Biochemist: The starting design is a nanobody against a Bacillaceae protein containing an intracellular proteinase inhibitor BsuPI domain.

Target: MKKTLLFLCIILLSACTNKTDEGKEVTAPMEKTNQVLLKASAEGSADQAVLKLIIQNDTDIKKTFSFQTGQTYELTVLDSEGKEMYKYSKGKMFTQALREIALEPGEKKVYQEVWGYDKKVSPGEYKVIAVFLGKEKGGETLTAKGTLEIPES

Starting binder: QVQLVESGGGLVQAGGSLKVSCAASGRDFDIYDMAWFRQAPGKEREFVSGIGVSGSTEYADSVKGRFTISRDNTKNTVSLQMDSLKPEDTAVYYCAALVVGLGRISNAGVINYWGQGTQVTVSS

Predicted complex (target, then binder):
């Protein structure tokens, strides 16, 4: 009796569940991807957005990325129609210097930019595109897509 | 991260029409500007037409008014309708993709991904 009820409940119900139970796996295991991960995130306010590019070496091997210029990344914001609202590199000059960045196993780097709106921007959802411009030998360009919400003022 | 496969090439008489298509597989088709380039024997690969993520289009002067580029983000395809074909249009046609913001789609040197190409032959 108790066992049957508790069984169902304990496993699931008692709303169980986290605490216990199965809870769902509130602490779902960190999934090791065995690759370099790129993520884009953003936080918008009425007069500016904070844009982040996050790169993490989720492998057991040191990863080295080569660059052809002083530009490490690109960040682009598009509106819902695909119009470019912001581009990090616009109006900037970069050296033509060869250089490298290395990420140790497990290492994460965060790059941040602030987009101060020159004109009013409409509240709503915007697309953020992040590109890490460094390449491993023979590797592809790392890209990520994120979302920016701009609140009403 | 994206693979591009062209189709629809073939032999056509001068003055005729042909449609080539490019199927993209992989993630996030909606962050790529797409284009067609072509290469005739003994010549450099040249820009033909591009279409941005916004739907904006661009055409080389030699094809303007005769060719129409389109994209379908639901099917992850880009197409080139080629009308009033001339023998000078004979070439291998390549699909190209560039992450938006990284440069001009007409610059072959910045293209991230290329397809294998499809042959278009326009006979006199």
């Amino acid at each position: 009796m108790k066992k049957t009820l508790l069984f169902l409940c304990i496993i699931l119900l008692s709303a169980c569940t986290n605490k216990t139970d199965e809870g769902k796996e509130v602490t779902a295991p960190m999934e090791k991807t065995n690759q370099v991960l790129l993520k884009a995130s953003a936080e918008g306010s009425a007069d500016q957005a904070v844009l982040k590019l996050i790169i993490q070496n989720d492998t057991d091997i040191k990863k080295t990325f080569s660059f052809q210029t002083g530009q490490t990344y690109e960040l682009t914001v598009l509106d819902s129609e695909g119009k470019e609202m912001y581009k990090y590199s616009k109006g900037k000059m970069f050296t033509q210097a060869l250089r490298e960045i290395a990420l140790e196993p497990g290492e994460k780097k965060v790059y941040q930019e602030v987009w101060g709106y020159d004109k009013k921007v409409s509240p709503g959802e915007y697309k953020v595109i992040a590109v890490f411009l460094g390449k491993e030998k023979g590797g592809e360009t790392l890209t990520a897509k994120g979302t920016l919400e701009i609140p009403e003022s | 991260q994206v693979q591009l496969v062209e189709s629809g090439g073939g032999l056509v008489q001068a003055g005729g029409s042909l449609k080539v298509s490019c199927a993209a597989s992989g993630r996030d088709f909606d962050i790529y500007d797409m284009a067609w380039f072509r290469q005739a024997p003994g010549k450099e690969r040249e820009f033909v037409s591009g279409i941005g993520v916004s739907g904006s289009t661009e055409y080389a002067d030699s094809v303007k008014g005769r060719f129409t580029i389109s994209r379908d983000n639901t099917k992850n395809t880009v197409s080139l309708q080629m009308d009033s074909l001339k023998p000078e249009d004979t070439a291998v046609y390549y699909c190209a993709a560039l992450v938006v913001g990284l440069g001009r789609i007409s610059n072959a040197g910045v293209i991230n991904y290329w397809g294998q190409g499809t042959q278009v032959t326009v006979s006199s």

How does it sit, numbering each chain sequentially rather than by an antibody scheme?

Structural biologist: Every structure and binding effect here is computed, not measured. The binder's Ile31, Val100 and Leu102 cover a strand surface bearing target Leu78, Ile129 and Val131. Binder Asp28 and Asp30 form salt bridges with target Lys145, and Asp30 also with Lys127. In CDR2, Ser54 rests against a target loop at Gly82.

Biochemist: What happens to affinity with the binder edits valine 53 to threonine, serine 54 to aspartate and glycine 109 to alanine?

Structural biologist: Predicted affinity rises, making this the reference, the design that further edits build on. Val53 only grazed target Leu78 and Gly82; Thr53 packs against both, and its hydroxyl hydrogen-bonds to the Gly82 backbone. Asp54 meets target Lys83, while position 109 makes no steady contact.

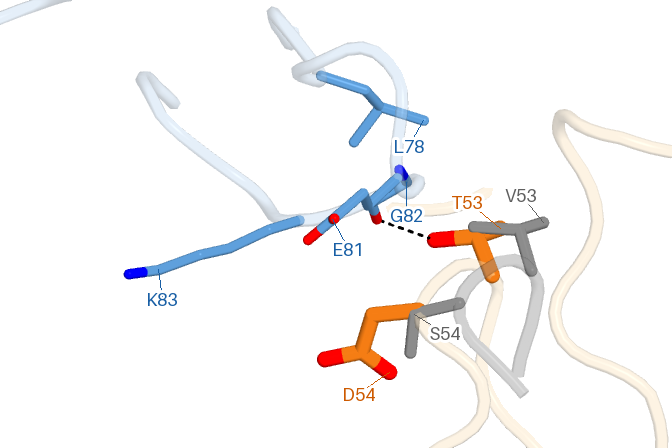
Valine 53 to threonine and serine 54 to aspartate near target Leu78, Gly82 and Lys83, with old side chains gray, new ones orange and target residues blue. The close-ups each come from a single predicted structure, whose polar contacts are dashed; some don't hold up in repeat predictions, and the text doesn't count them.

Biochemist: True or false: valine 100 to alanine with asparagine 112 to glutamine leaves binding about equal?

Structural biologist: False; predicted binding improves, and this becomes the reference. Ala100 keeps target Leu78 but gives up Ile129, and the longer Gln112 brushes target Glu140 and Thr143 as well as Thr141. Polar contacts disappear elsewhere, so the contacts don't explain the gain.

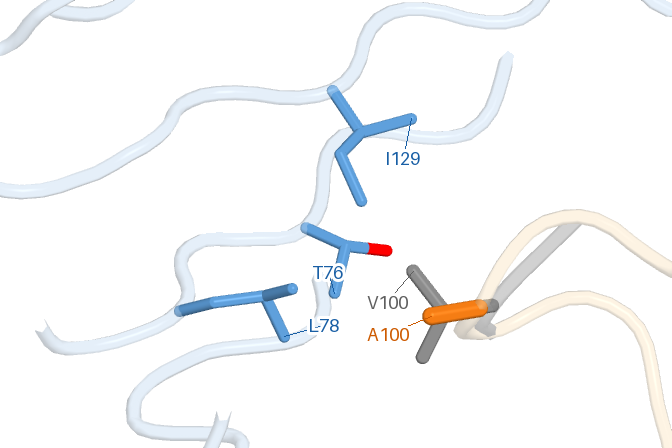
Valine 100 to alanine near target Leu78 and Ile129.

Biochemist: What consequence do aspartate 28 to glycine, threonine 53 to asparagine and leucine 102 to isoleucine have?

Structural biologist: Predicted binding becomes far weaker. The original residues touched target Lys145, Gly82 and Val131, respectively, but this design has no reliable placement to show what replaces those contacts.

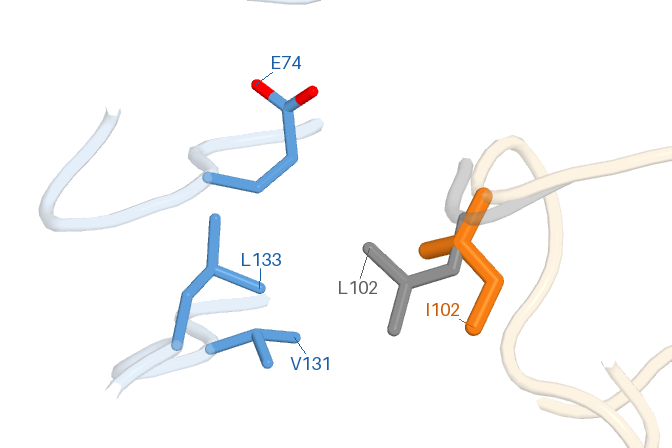
Leucine 102 to isoleucine, overlaid on the reference pose near target Glu74 and Val131.

Biochemist: How does affinity respond to aspartate 28 to tryptophan and alanine 100 to threonine?

Structural biologist: It is predicted to fall. Trp28 spreads from target Lys145 onto Thr143 and Ala144, Thr100 keeps target Leu78, and binder Tyr113 gains a hydrogen bond to target Glu140. The lost charge at 28 or added bulk at 100 may outweigh the extra contact.

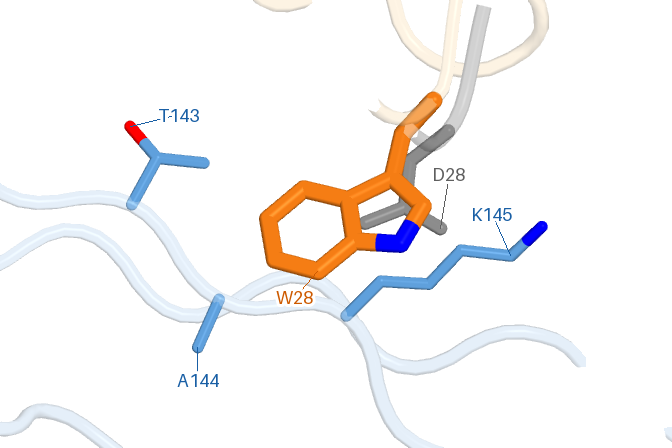
Aspartate 28 to tryptophan near target Thr143, Ala144 and Lys145.

Biochemist: Does a design with aspartate 28 to asparagine, aspartate 54 to threonine and alanine 100 to glycine match the reference?

Structural biologist: No, it is expected to bind far worse, and its position is uncertain. It removes negative charges near target lysines and the methyl group that met target Leu78; any of these could matter.

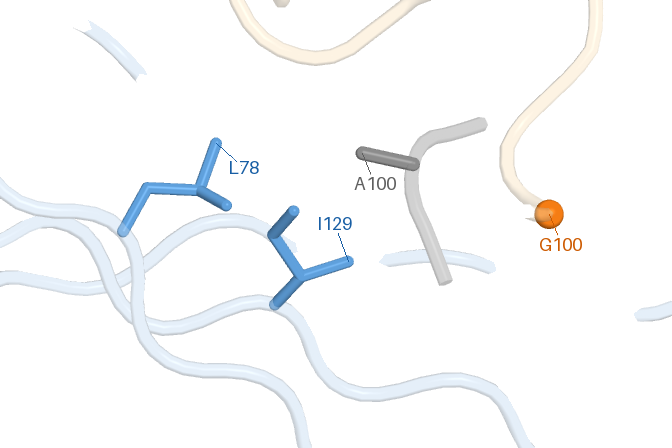
Alanine 100 to glycine, overlaid on the reference pose near target Leu78 and Ile129.

Biochemist: What follows from threonine 53 to arginine, glycine 101 to serine and tyrosine 113 to serine?

Structural biologist: Much weaker computed binding, without a dependable pose. Gly101 and Tyr113 only skimmed the target, whereas Thr53 fitted against its Leu78 and Gly82, where arginine may be too long.

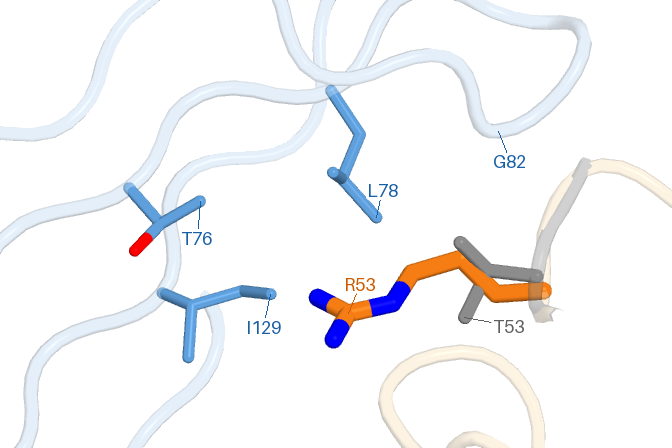
Threonine 53 to arginine, overlaid on the reference pose near target Leu78 and Gly82.

Biochemist: What happens to affinity on reverting threonine 53 to valine, aspartate 54 to serine and alanine 100 to valine?

Structural biologist: Modelled affinity falls. Val100 regains target Ile129, but Ser54 hardly reaches the target loop, and Val53, though shaped like threonine, lacks the hydroxyl that bonded to target Gly82.

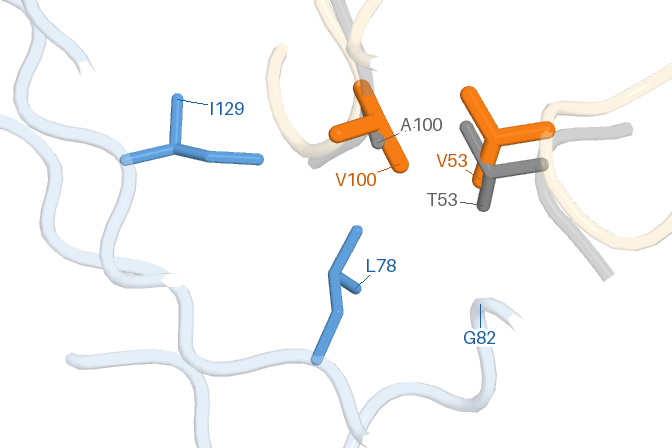
Threonine 53 to valine and alanine 100 to valine near target Leu78, Gly82 and Ile129.

Biochemist: True or false: aspartate 33 to glutamine with isoleucine 105 to valine binds about like the reference?

Structural biologist: False; it is predicted to bind better and becomes the reference. Neither position contacts the target steadily, before or after. An effect on loop shape or overall charge is possible, but the contacts offer no explanation.

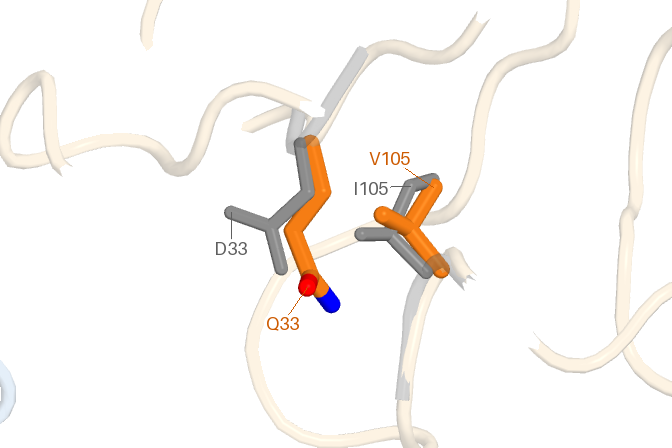
Aspartate 33 to glutamine and isoleucine 105 to valine, with no target residue close enough to draw.

Biochemist: What do valine 99 to leucine and leucine 102 to isoleucine do to binding?

Structural biologist: It becomes far weaker in the prediction. Leu99 packs against target Ile129 and Thr143, which Val99 only brushed, and Ile102 retains target Glu74 and Val131. However, binder Gln112 loses a hydrogen bond that the reference makes to target Thr141. Perhaps the altered shapes shift CDR3.

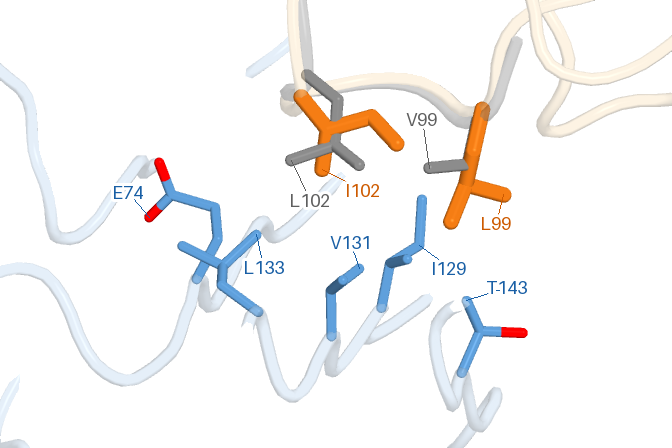
Valine 99 to leucine and leucine 102 to isoleucine near target Glu74, Ile129, Val131 and Thr143.

Biochemist: Where does affinity go with isoleucine 31 to alanine, tyrosine 32 to aspartate and threonine 53 to lysine?

Structural biologist: Predicted affinity drops sharply, and no trustworthy pose emerges. Alanine probably cannot replace Ile31 against target Ile129 and Lys145, while Lys53 would bring positive charge toward a lysine-rich surface.

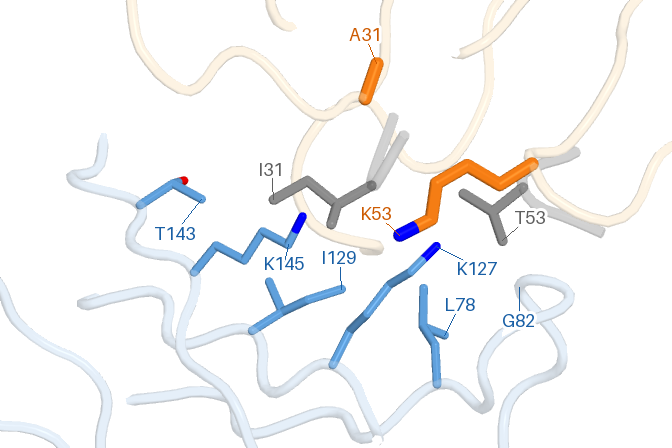
Threonine 53 to lysine and isoleucine 31 to alanine, overlaid on the reference pose near target Leu78, Gly82, Ile129 and Lys145.

Biochemist: On this newer reference, are threonine 53 to valine, aspartate 54 to serine and alanine 100 to valine neutral?

Structural biologist: No, modelled binding is far worse. Contact with target Ile129 returns at position 100, but the hydrogen bond to target Gly82 goes again, and binder Asp30 stops packing against target Lys127.

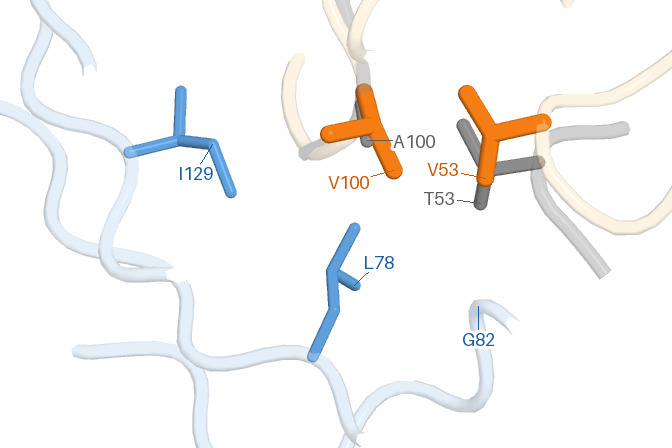
Threonine 53 to valine and alanine 100 to valine beside target Leu78, Gly82 and Ile129.

Biochemist: What is the consequence of aspartate 28 to glutamate, aspartate 30 to glutamine and tyrosine 113 to phenylalanine?

Structural biologist: Far weaker predicted binding, with the placement unresolved. Asp30 paired with target Lys127 and Lys145, and neutral glutamine cannot form those salt bridges. That is a plausible cause, though the other edits may contribute.

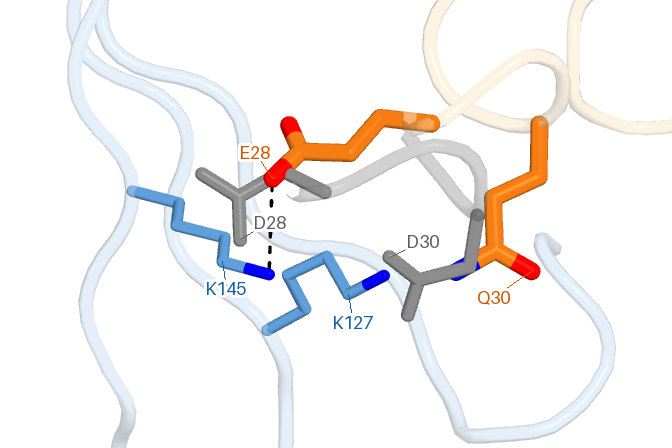
Aspartate 30 to glutamine and aspartate 28 to glutamate near target Lys127 and Lys145.

Biochemist: What happens with aspartate 54 to glycine, glycine 101 to phenylalanine and leucine 102 to methionine?

Structural biologist: Computed affinity falls steeply. Gly101 lay close to target Glu74 and Thr76, where a ring might not fit, but without a credible pose that remains conjecture.

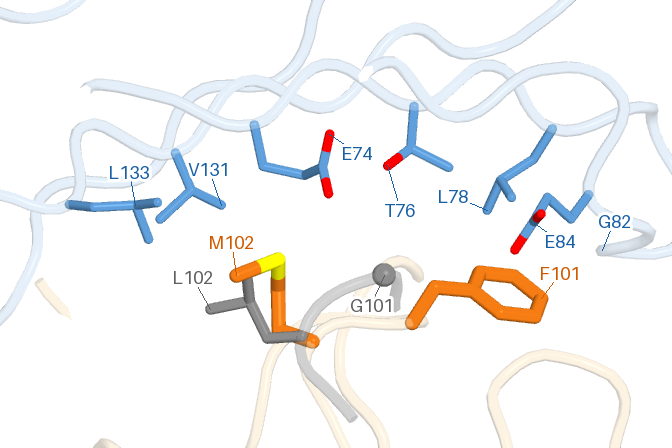
Glycine 101 to phenylalanine and leucine 102 to methionine near target Glu74, Thr76 and Val131.

Biochemist: True or false: isoleucine 31 to leucine, threonine 53 to lysine and leucine 102 to threonine leave binding unchanged?

Structural biologist: False; predicted binding is far worse, with no settled arrangement. Thr102 would offer target Val131 less hydrophobic surface, and Lys53 discards the hydroxyl that held target Gly82.

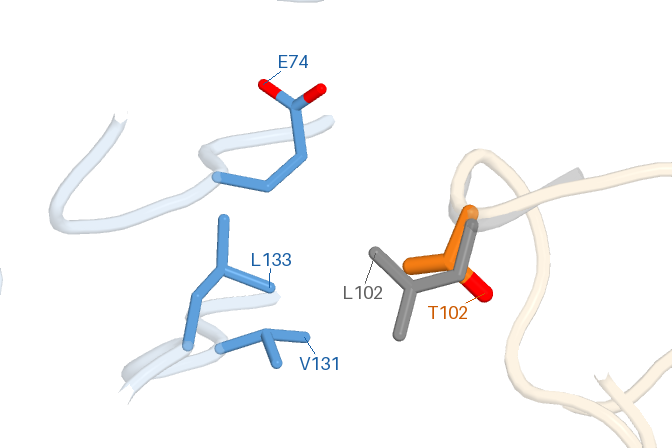
Leucine 102 to threonine, overlaid on the reference pose near target Glu74 and Val131.

Biochemist: What effect do just threonine 53 to valine and aspartate 54 to serine have?

Structural biologist: Predicted binding weakens. Both residues now only graze the target loop, and the hydrogen bond to its Gly82 is gone. The loss is smaller than when Val100 accompanies this pair, which suggests alanine suits position 100 better.

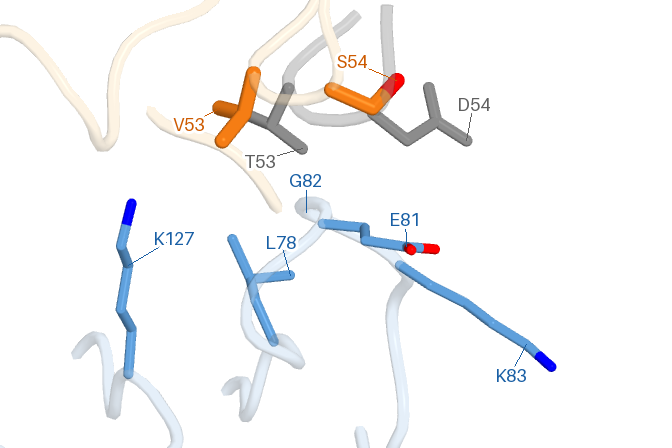
Threonine 53 to valine and aspartate 54 to serine near target Leu78, Glu81 and Gly82.

Biochemist: How does affinity change with isoleucine 31 to phenylalanine, aspartate 54 to serine and tyrosine 113 to asparagine?

Structural biologist: It is expected to fall greatly, and the binder cannot be placed reliably. Phenylalanine may crowd the spot Ile31 occupied against target Ile129 and Lys145, though its effect isn't isolated.

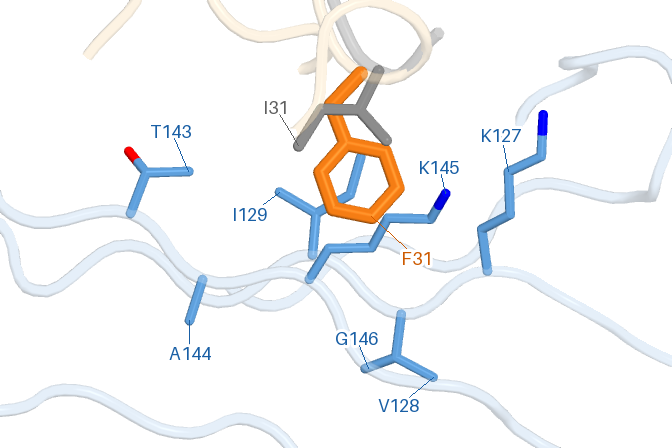
Isoleucine 31 to phenylalanine, overlaid on the reference pose near target Ile129 and Lys145.

Biochemist: Which design comes out best overall?

Structural biologist: The one carrying Gln33, Thr53, Asp54, Ala100, Val105, Ala109 and Gln112. It is predicted to bind far better than the start, with a confidently modelled interface.

Final binder: QVQLVESGGGLVQAGGSLKVSCAASGRDFDIYQMAWFRQAPGKEREFVSGIGTDGSTEYADSVKGRFTISRDNTKNTVSLQMDSLKPEDTAVYYCAALVAGLGRVSNAAVIQYWGQGTQVTVSS

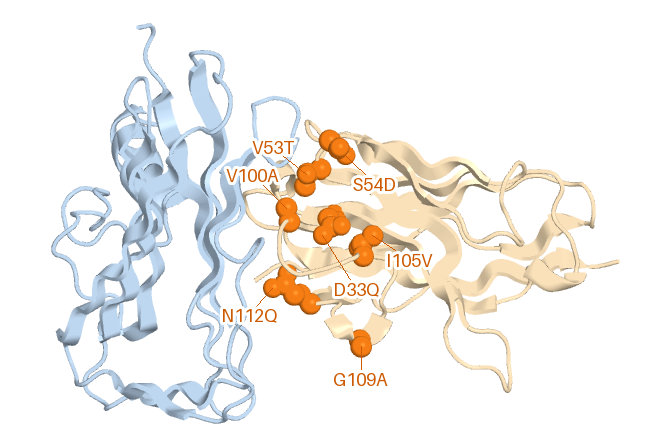
The final complex, with the target pale blue, the binder pale orange and side chains that differ from the start as orange spheres.

Biochemist: So what does this target want from a binder?

Structural biologist: The predictions favor aspartates at binder positions 28 and 30, facing the target's Lys145 and Lys127, and aliphatic side chains on its strands: binder Ile31 on target Ile129, a small Ala100 on target Leu78, and Leu102 on target Glu74 and Val131. They also favor binder Thr53 bonding to the target's Gly82 backbone, with Asp54 alongside, and a binder Gln112 amide reaching target Thr141.

They disfavor designs that remove those acids, put valine or long positive side chains at 53, enlarge positions 99 to 101, or reshape 31 or 102. Since the edits come in groups, these individual preferences are inferences, and added contact alone is no guarantee of better predicted binding.